The target was the bacterial mRNA interferase HigB.

Target sequence: MRVIAKKTLQNFWEKFPNSKQQLLSWYQVFDKNNFDNSNAVKAVFGSADFIGNNKVIFNICGNHYRLIVKINYTTQIVYILFVGTHSEYDNLKNIKTL

Starting minibinder sequence: MSRRARRTKRRLRRLFRQAERAFNRIAGRVGPAFRRLMARAFGLADSDIERALELFEELLMMSANKMTPGELKRLLDLYDEIEDAVDEYEEALQ

The two are predicted to dock like this:
């Protein structure tokens, strides 16, 4: 799948270096694979939270960081909506509007 | 600002204009909210390039399913060229 934008992840792990290994691992899985549906994603990322509208929450470094994406299975594009600390995630007022 | 930075800024202006024309061809299929986001994105292209690029990403997300494969390829190619030119511009400012 095409991830838009890798630069968003790069900017984040430059600020939080201990997130880099797991964010890069996440990126490489999506970059190297096509996923036909949410079940295929769940098979690889068992702890992912599917919150409707093809939006998915990934835990990075346990509960330290949250990655929220929107997946378009037709075009095989993944859009990064949010990457942040657990605290920054808790302060989001409406994740439905991401 | 250096000669390299000025040249890259001119390239960015050209690429954003090309992207705006490409999005305009499909805007009627998406709707008025998309046209408002376009105005915001391309209004920022000269003054806040990083924000304009983020809004370009949002434009892609809103409209990709309304494009032909050829239209999507064109806009993704422009996105890649703009991303590369932003990196070059930031590098030239260091």
């Amino acid at each position: 799948m095409r991830v838009i934008a890798k630069k968003t992840l790069q900017n984040f792990w430059e600020k939080f270096p201990n997130s880099k290994q797991q964010l890069l691992s996440w990126y490489q899985v999506f970059d190297k694979n096509n996923f036909d549906n949410s079940n295929a994603v769940k098979a690889v990322f068992g702890s992912a939270d599917f919150i409707g509208n093809n939006k998915v929450i990934f835990n990075i470094c346990g509960n330290h960081y949250r990655l929220i994406v929107k997946i378009n299975y037709t075009t095989q594009i993944v859009y990064i909506l949010f990457v942040g600390t657990h605290s920054e995630y808790d302060n989001l007022k409406n994740i439905k509007t991401l | 600002m250096s000669r390299r930075a000025r040249r890259t800024k001119r390239r960015l202006r050209r690429l954003f204009r090309q992207a705006e024309r490409a999005f305009n061809r499909i805007a009627g299929r998406v709707g008025p909210a998309f046209r408002r986001l376009m105005a915001r994105a391309f209004g920022l292209a000269d003054s806040d390039i990083e924000r304009a690029l983020e809004l370009f990403e949002e434009l892609l997300m809103m409209s990709a399913n309304k494009m032909t494969p050829g239209e999507l390829k064109r806009l993704l190619d422009l996105y890649d060229e703009i991303e590369d030119a932003v990196d070059e511009y930031e590098e030239a400012l260091q």

All structures and effects on binding described here came from computation rather than measurement.

## Mutant 1

E50→T + Y79→R + D80→N was predicted to destabilize the complex severely relative to the starting design, the first incumbent. Binder Y79 had rested against target I4 and binder D80 had paired with target R2, while binder E50 had no stable partner. The mutant could not be placed reliably, and no single replacement could be blamed.

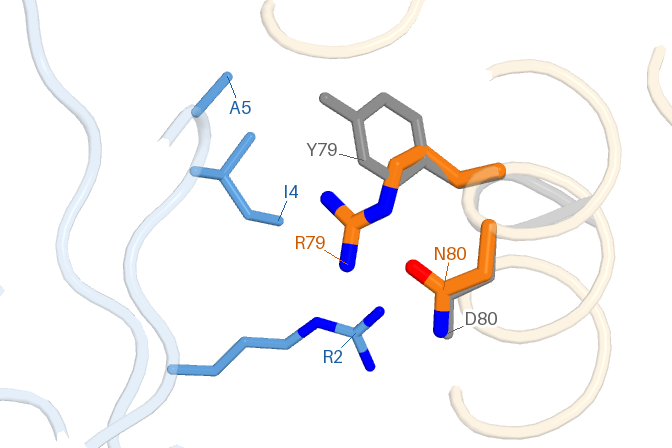
Binder Y79→R + D80→N overlaid on the incumbent's pose, with old side chains gray, new ones orange, and target R2, I4 and A5 blue. Here and below, any dashes link polar atoms that lie close in one sampled model; the discussion ignores those that don't recur across predictions.

## Mutant 2

A large destabilization was predicted for E83→F. The glutamate, on binder helix 4, had only grazed target A5 and K7. With phenylalanine no dependable binding mode emerged, a result those marginal contacts did not explain.

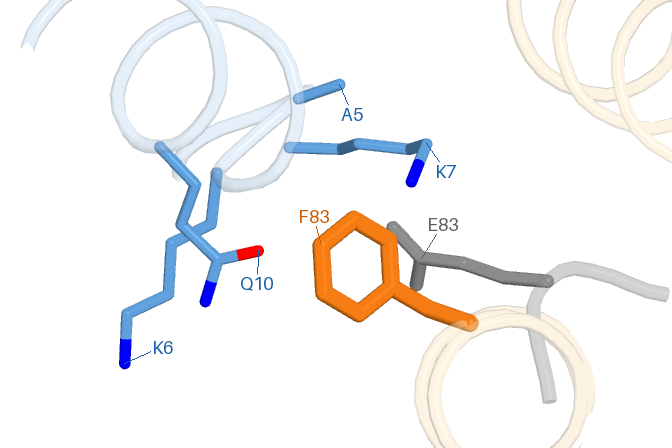
Binder E83→F beside target A5, K6, K7 and Q10.

## Mutant 3

E57→D, on binder helix 3, was predicted to destabilize the complex strongly. Glutamate had lain against target I4, whereas the mutant's position was uncertain. Aspartate keeps the charge with one less methylene, and perhaps offered too little nonpolar surface to the isoleucine.

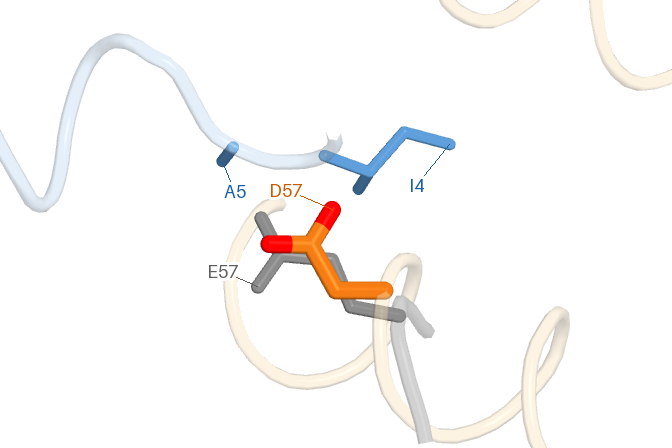
Binder E57→D near target I4 and A5.

## Mutant 4

With E57→V, predicted stability was essentially unchanged, and the starting design was retained. Valine preserved the contact with target I4, suggesting that a negative charge was dispensable here. Elsewhere, binder L76 gained a backbone hydrogen bond to target R2 and binder Y79 reached target A5, while binder M61 lost target K70.

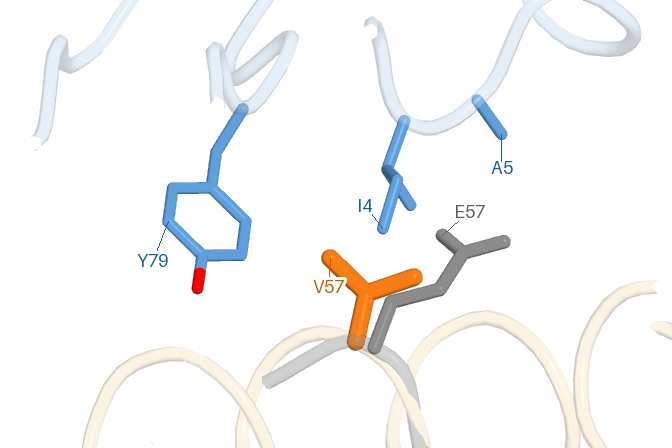
Binder E57→V with target I4, A5 and Y79.

## Mutant 5

E57→K + Y79→H + D87→A was predicted to stabilize the complex greatly, and this mutant became the incumbent. Lysine, a hydrocarbon stem tipped with an amine, kept the contact with target I4 and added a hydrogen bond to the backbone of target I80. Histidine touched target A5 as well as I4, while alanine gave up a salt bridge to target K7.

Binder L76 also gained contact with target I4 and a backbone hydrogen bond to target R2, which now paired with binder D77. The contributions of the three replacements could not be separated.

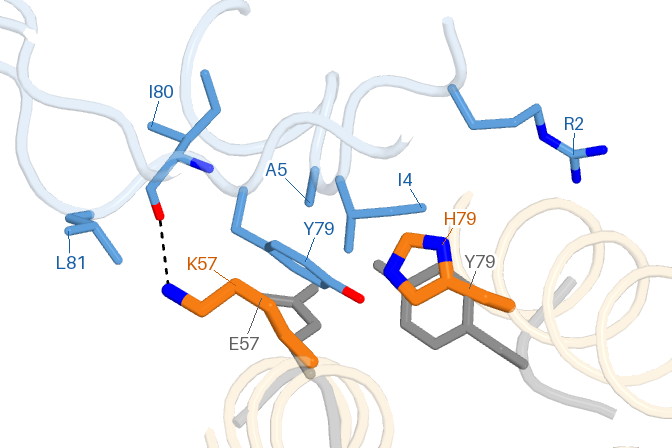
Binder E57→K + Y79→H among target R2, I4, A5, Y79, I80 and L81.

## Mutant 6

The combination M61→I + L76→P + E83→R was predicted to be highly destabilizing. Methionine had covered target Y79 and L81, leucine had met target R2, I4 and I77, and glutamate had hydrogen-bonded to the target backbone at K6 and K7. The mutant had no trustworthy placement. Proline may have disrupted binder helix 4, although its effect was not isolated.

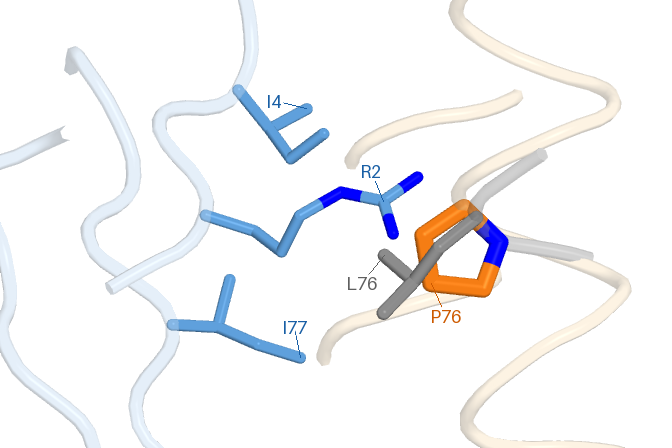
Binder L76→P overlaid on the incumbent's pose, with target R2, I4 and I77.

## Mutant 7

On its own, M61→V was predicted to destabilize the complex sharply. From binder helix 3, methionine had spanned target Y79 and L81, but valine reached only the tyrosine. A long, flexible nonpolar side chain was probably needed to cover this patch.

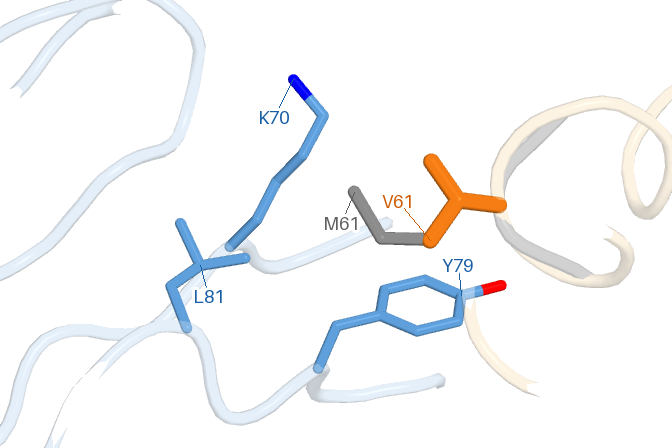
Binder M61→V facing target K70, Y79 and L81.

## Mutant 8

E83→Y lowered the predicted stability of the complex. Tyrosine lay against target A5 and K7 and hydrogen-bonded to target T8, but forfeited the glutamate's bonds to the target backbone at K6 and K7. Binder V86 and E90 also lost their hold on target K7, and these losses apparently outweighed the gains.

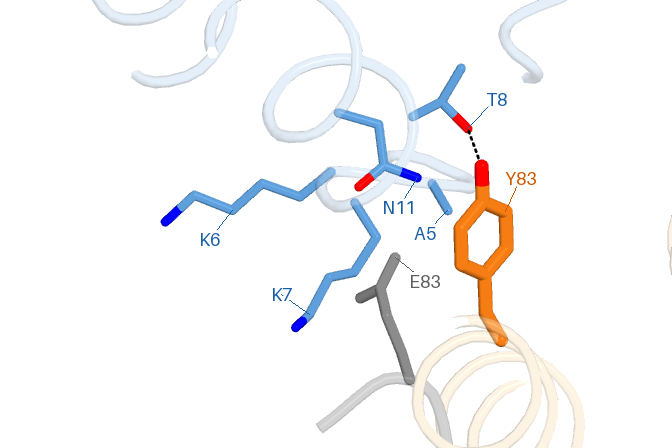
Binder E83→Y beside target A5, K6, K7, T8 and N11.

## Mutant 9

For E50→F + D77→R + E83→N, the prediction was a much less stable complex. In the incumbent, binder E50 and D77 had formed salt bridges with target K7 and R2, respectively, and binder E83 had bonded to the target backbone. The mutant's binding geometry was unresolved. Removing three acids near basic target residues, while adding an arginine, plausibly spoiled the charge match.

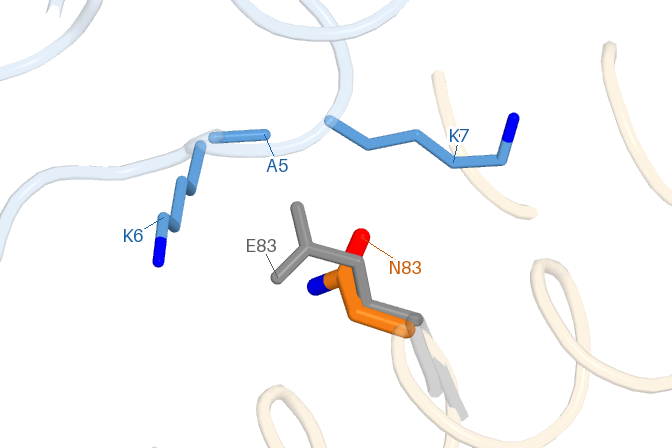
Binder E83→N overlaid on the incumbent's pose, with target A5, K6 and K7.

## Mutant 10

K57→F + N65→D + A87→E was predicted to destabilize the complex greatly. Phenylalanine contacted target I4 and Y79 but could not reproduce the lysine's hydrogen bond to target I80. Aspartate kept the bond to target N72, and glutamate formed a salt bridge with target K7, which lost contact with binder V86. The missing hydrogen bond may have mattered, but the contacts did not readily explain so large an effect.

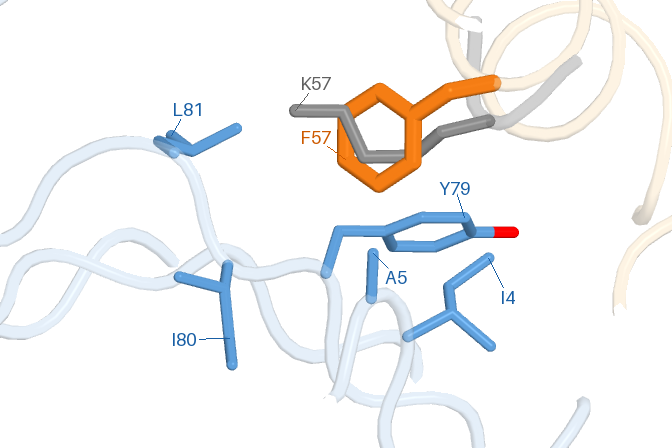
Binder K57→F with target I4, A5, Y79, I80 and L81.

## Mutant 11

A64→D was predicted to stabilize the complex and was carried forward. The alanine, on binder helix 3, had scarcely reached target T75, I77 and Y79. Aspartate hydrogen-bonded to target N72 and Y79 and settled against T75, so the benefit probably came from supplying an acceptor to these polar side chains.

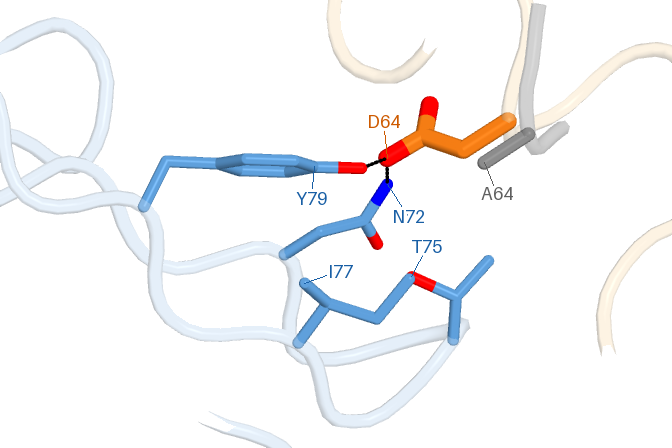
Binder A64→D among target N72, T75, I77 and Y79.

## Mutant 12

Relative to the new incumbent, L76→E was predicted to be destabilizing. Glutamate kept the backbone hydrogen bond to target R2 and the packing against R2 and I77, and added a salt bridge to that arginine. However, it lost target I4, and binder K73 came close to the like-charged target R2. The ion pair seemingly could not compensate.

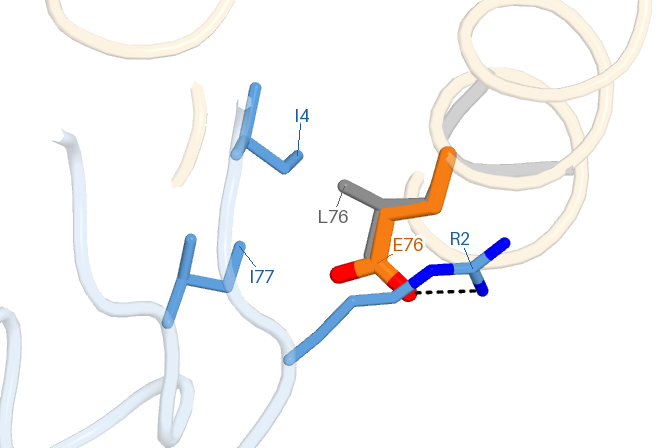
Binder L76→E near target R2, I4 and I77.

## Mutant 13

Destabilization was predicted for L60→V + D64→Q + E83→N. Valine still touched target Y79 but lacked the leucine's backbone hydrogen bond to it. Glutamine retained the bonds to target N72 and Y79 and added one to T75. Asparagine lost the bond to the backbone of target K7, and binder H79 parted from target A5. The cost could not be assigned to any one replacement.

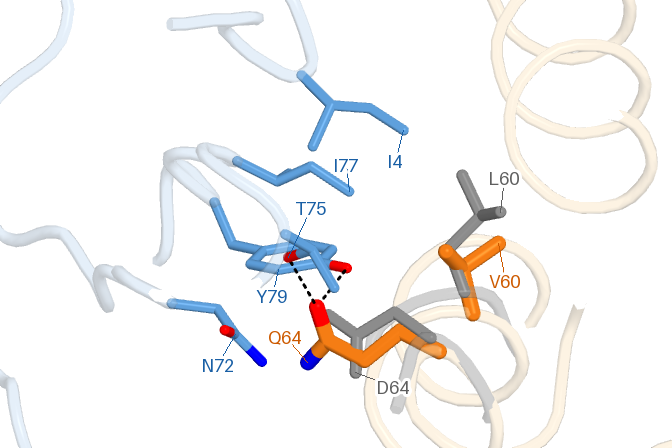
Binder L60→V + D64→Q with target I4, N72, T75, I77 and Y79.

## Mutant 14

M61→E was predicted to destabilize the complex. Glutamate stayed against target Y79 and formed a salt bridge with target K70, but no longer touched target L81. Valine had lost the same contact, which strengthened the inference that nonpolar coverage of this leucine mattered.

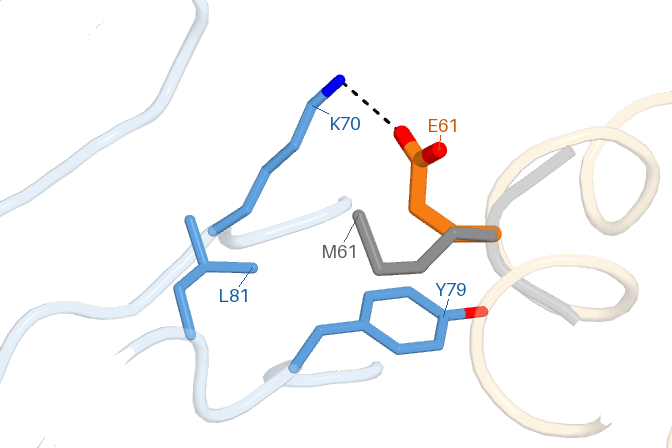
Binder M61→E facing target K70, Y79 and L81.

## Mutant 15

With L76→I, the complex was predicted to be less stable. Isoleucine still met target R2 and I77, but lost target I4 and the backbone hydrogen bond to R2. The salt bridge from binder D77 to target R2 disappeared, as did the contact between binder H79 and target A5. Branching closer to the backbone probably fitted this site less well.

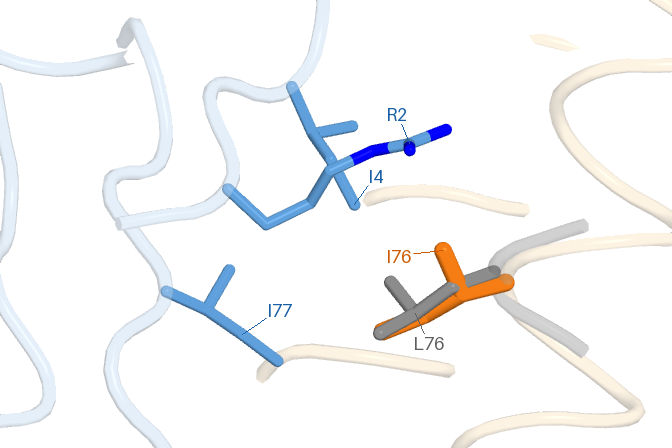
Binder L76→I near target R2, I4 and I77.

## Mutant 16

E83→F was predicted to stabilize the complex and was adopted. Phenylalanine exchanged the glutamate's hydrogen bond to the backbone of target K7 for packing across target A5 and K7, while binder H79 lost target A5. The ring may have suited the alanine and the lysine's hydrocarbon stem. The same replacement had been predicted to be strongly destabilizing in the starting design, so its value depended on one or more of the replacements accepted since.

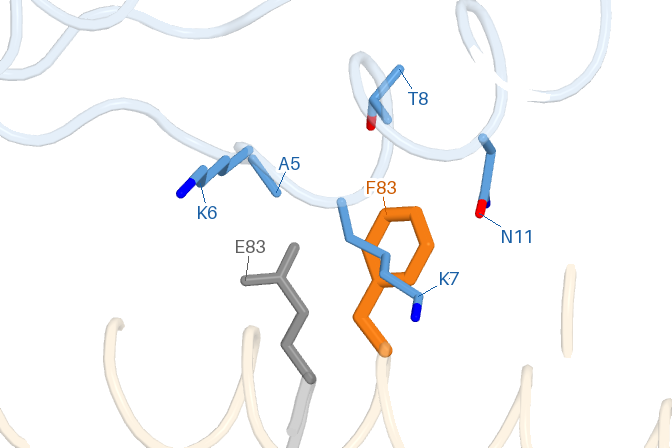
Binder E83→F beside target A5, K6, K7, T8 and N11.

## The resulting design

The best design overall carried E57→K + A64→D + Y79→H + E83→F + D87→A. Its interface was modelled with confidence, and its complex was predicted to be far more stable than that of the starting design.

Final sequence: MSRRARRTKRRLRRLFRQAERAFNRIAGRVGPAFRRLMARAFGLADSDIERALELFKELLMMSDNKMTPGELKRLLDLHDEIFDAVAEYEEALQ

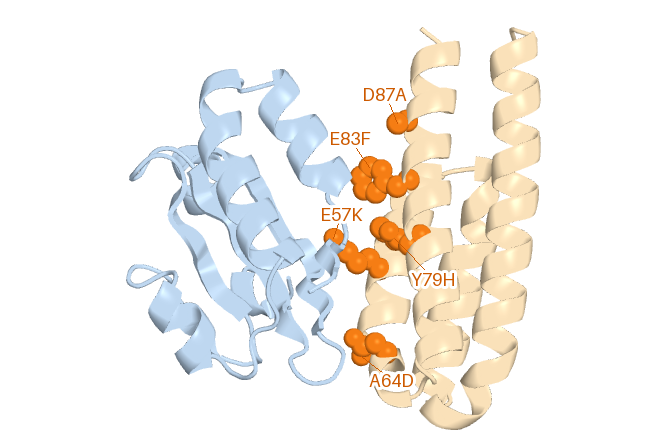
The whole final complex, with the target pale blue, the binder pale orange, and side chains that differ from the start as orange spheres.

Against HigB, the predictions favored nonpolar packing from binder helices 3 and 4, supported by well-placed polar groups. Binder position 61 was best served by methionine, which reached target Y79 and L81, and position 76 by leucine, which spanned target R2, I4 and I77. Aspartate at binder position 64 supplied hydrogen bonds to target N72 and Y79. Lysine at binder position 57 combined packing against target I4 with a bond to the target backbone, although it was accepted only together with binder H79 and A87. The acidic binder residues D77 and D80 paired with target R2, and phenylalanine at binder position 83 was favored only in the remodelled interface.

The predictions disfavored β-branched or acidic side chains at binder positions 61 and 76, even when the acid gained a salt bridge. They also went against aspartate at binder position 57, tyrosine at 83 in the one background tried, and combinations that put proline into helix 4 or stripped several acids from around target R2 and K7.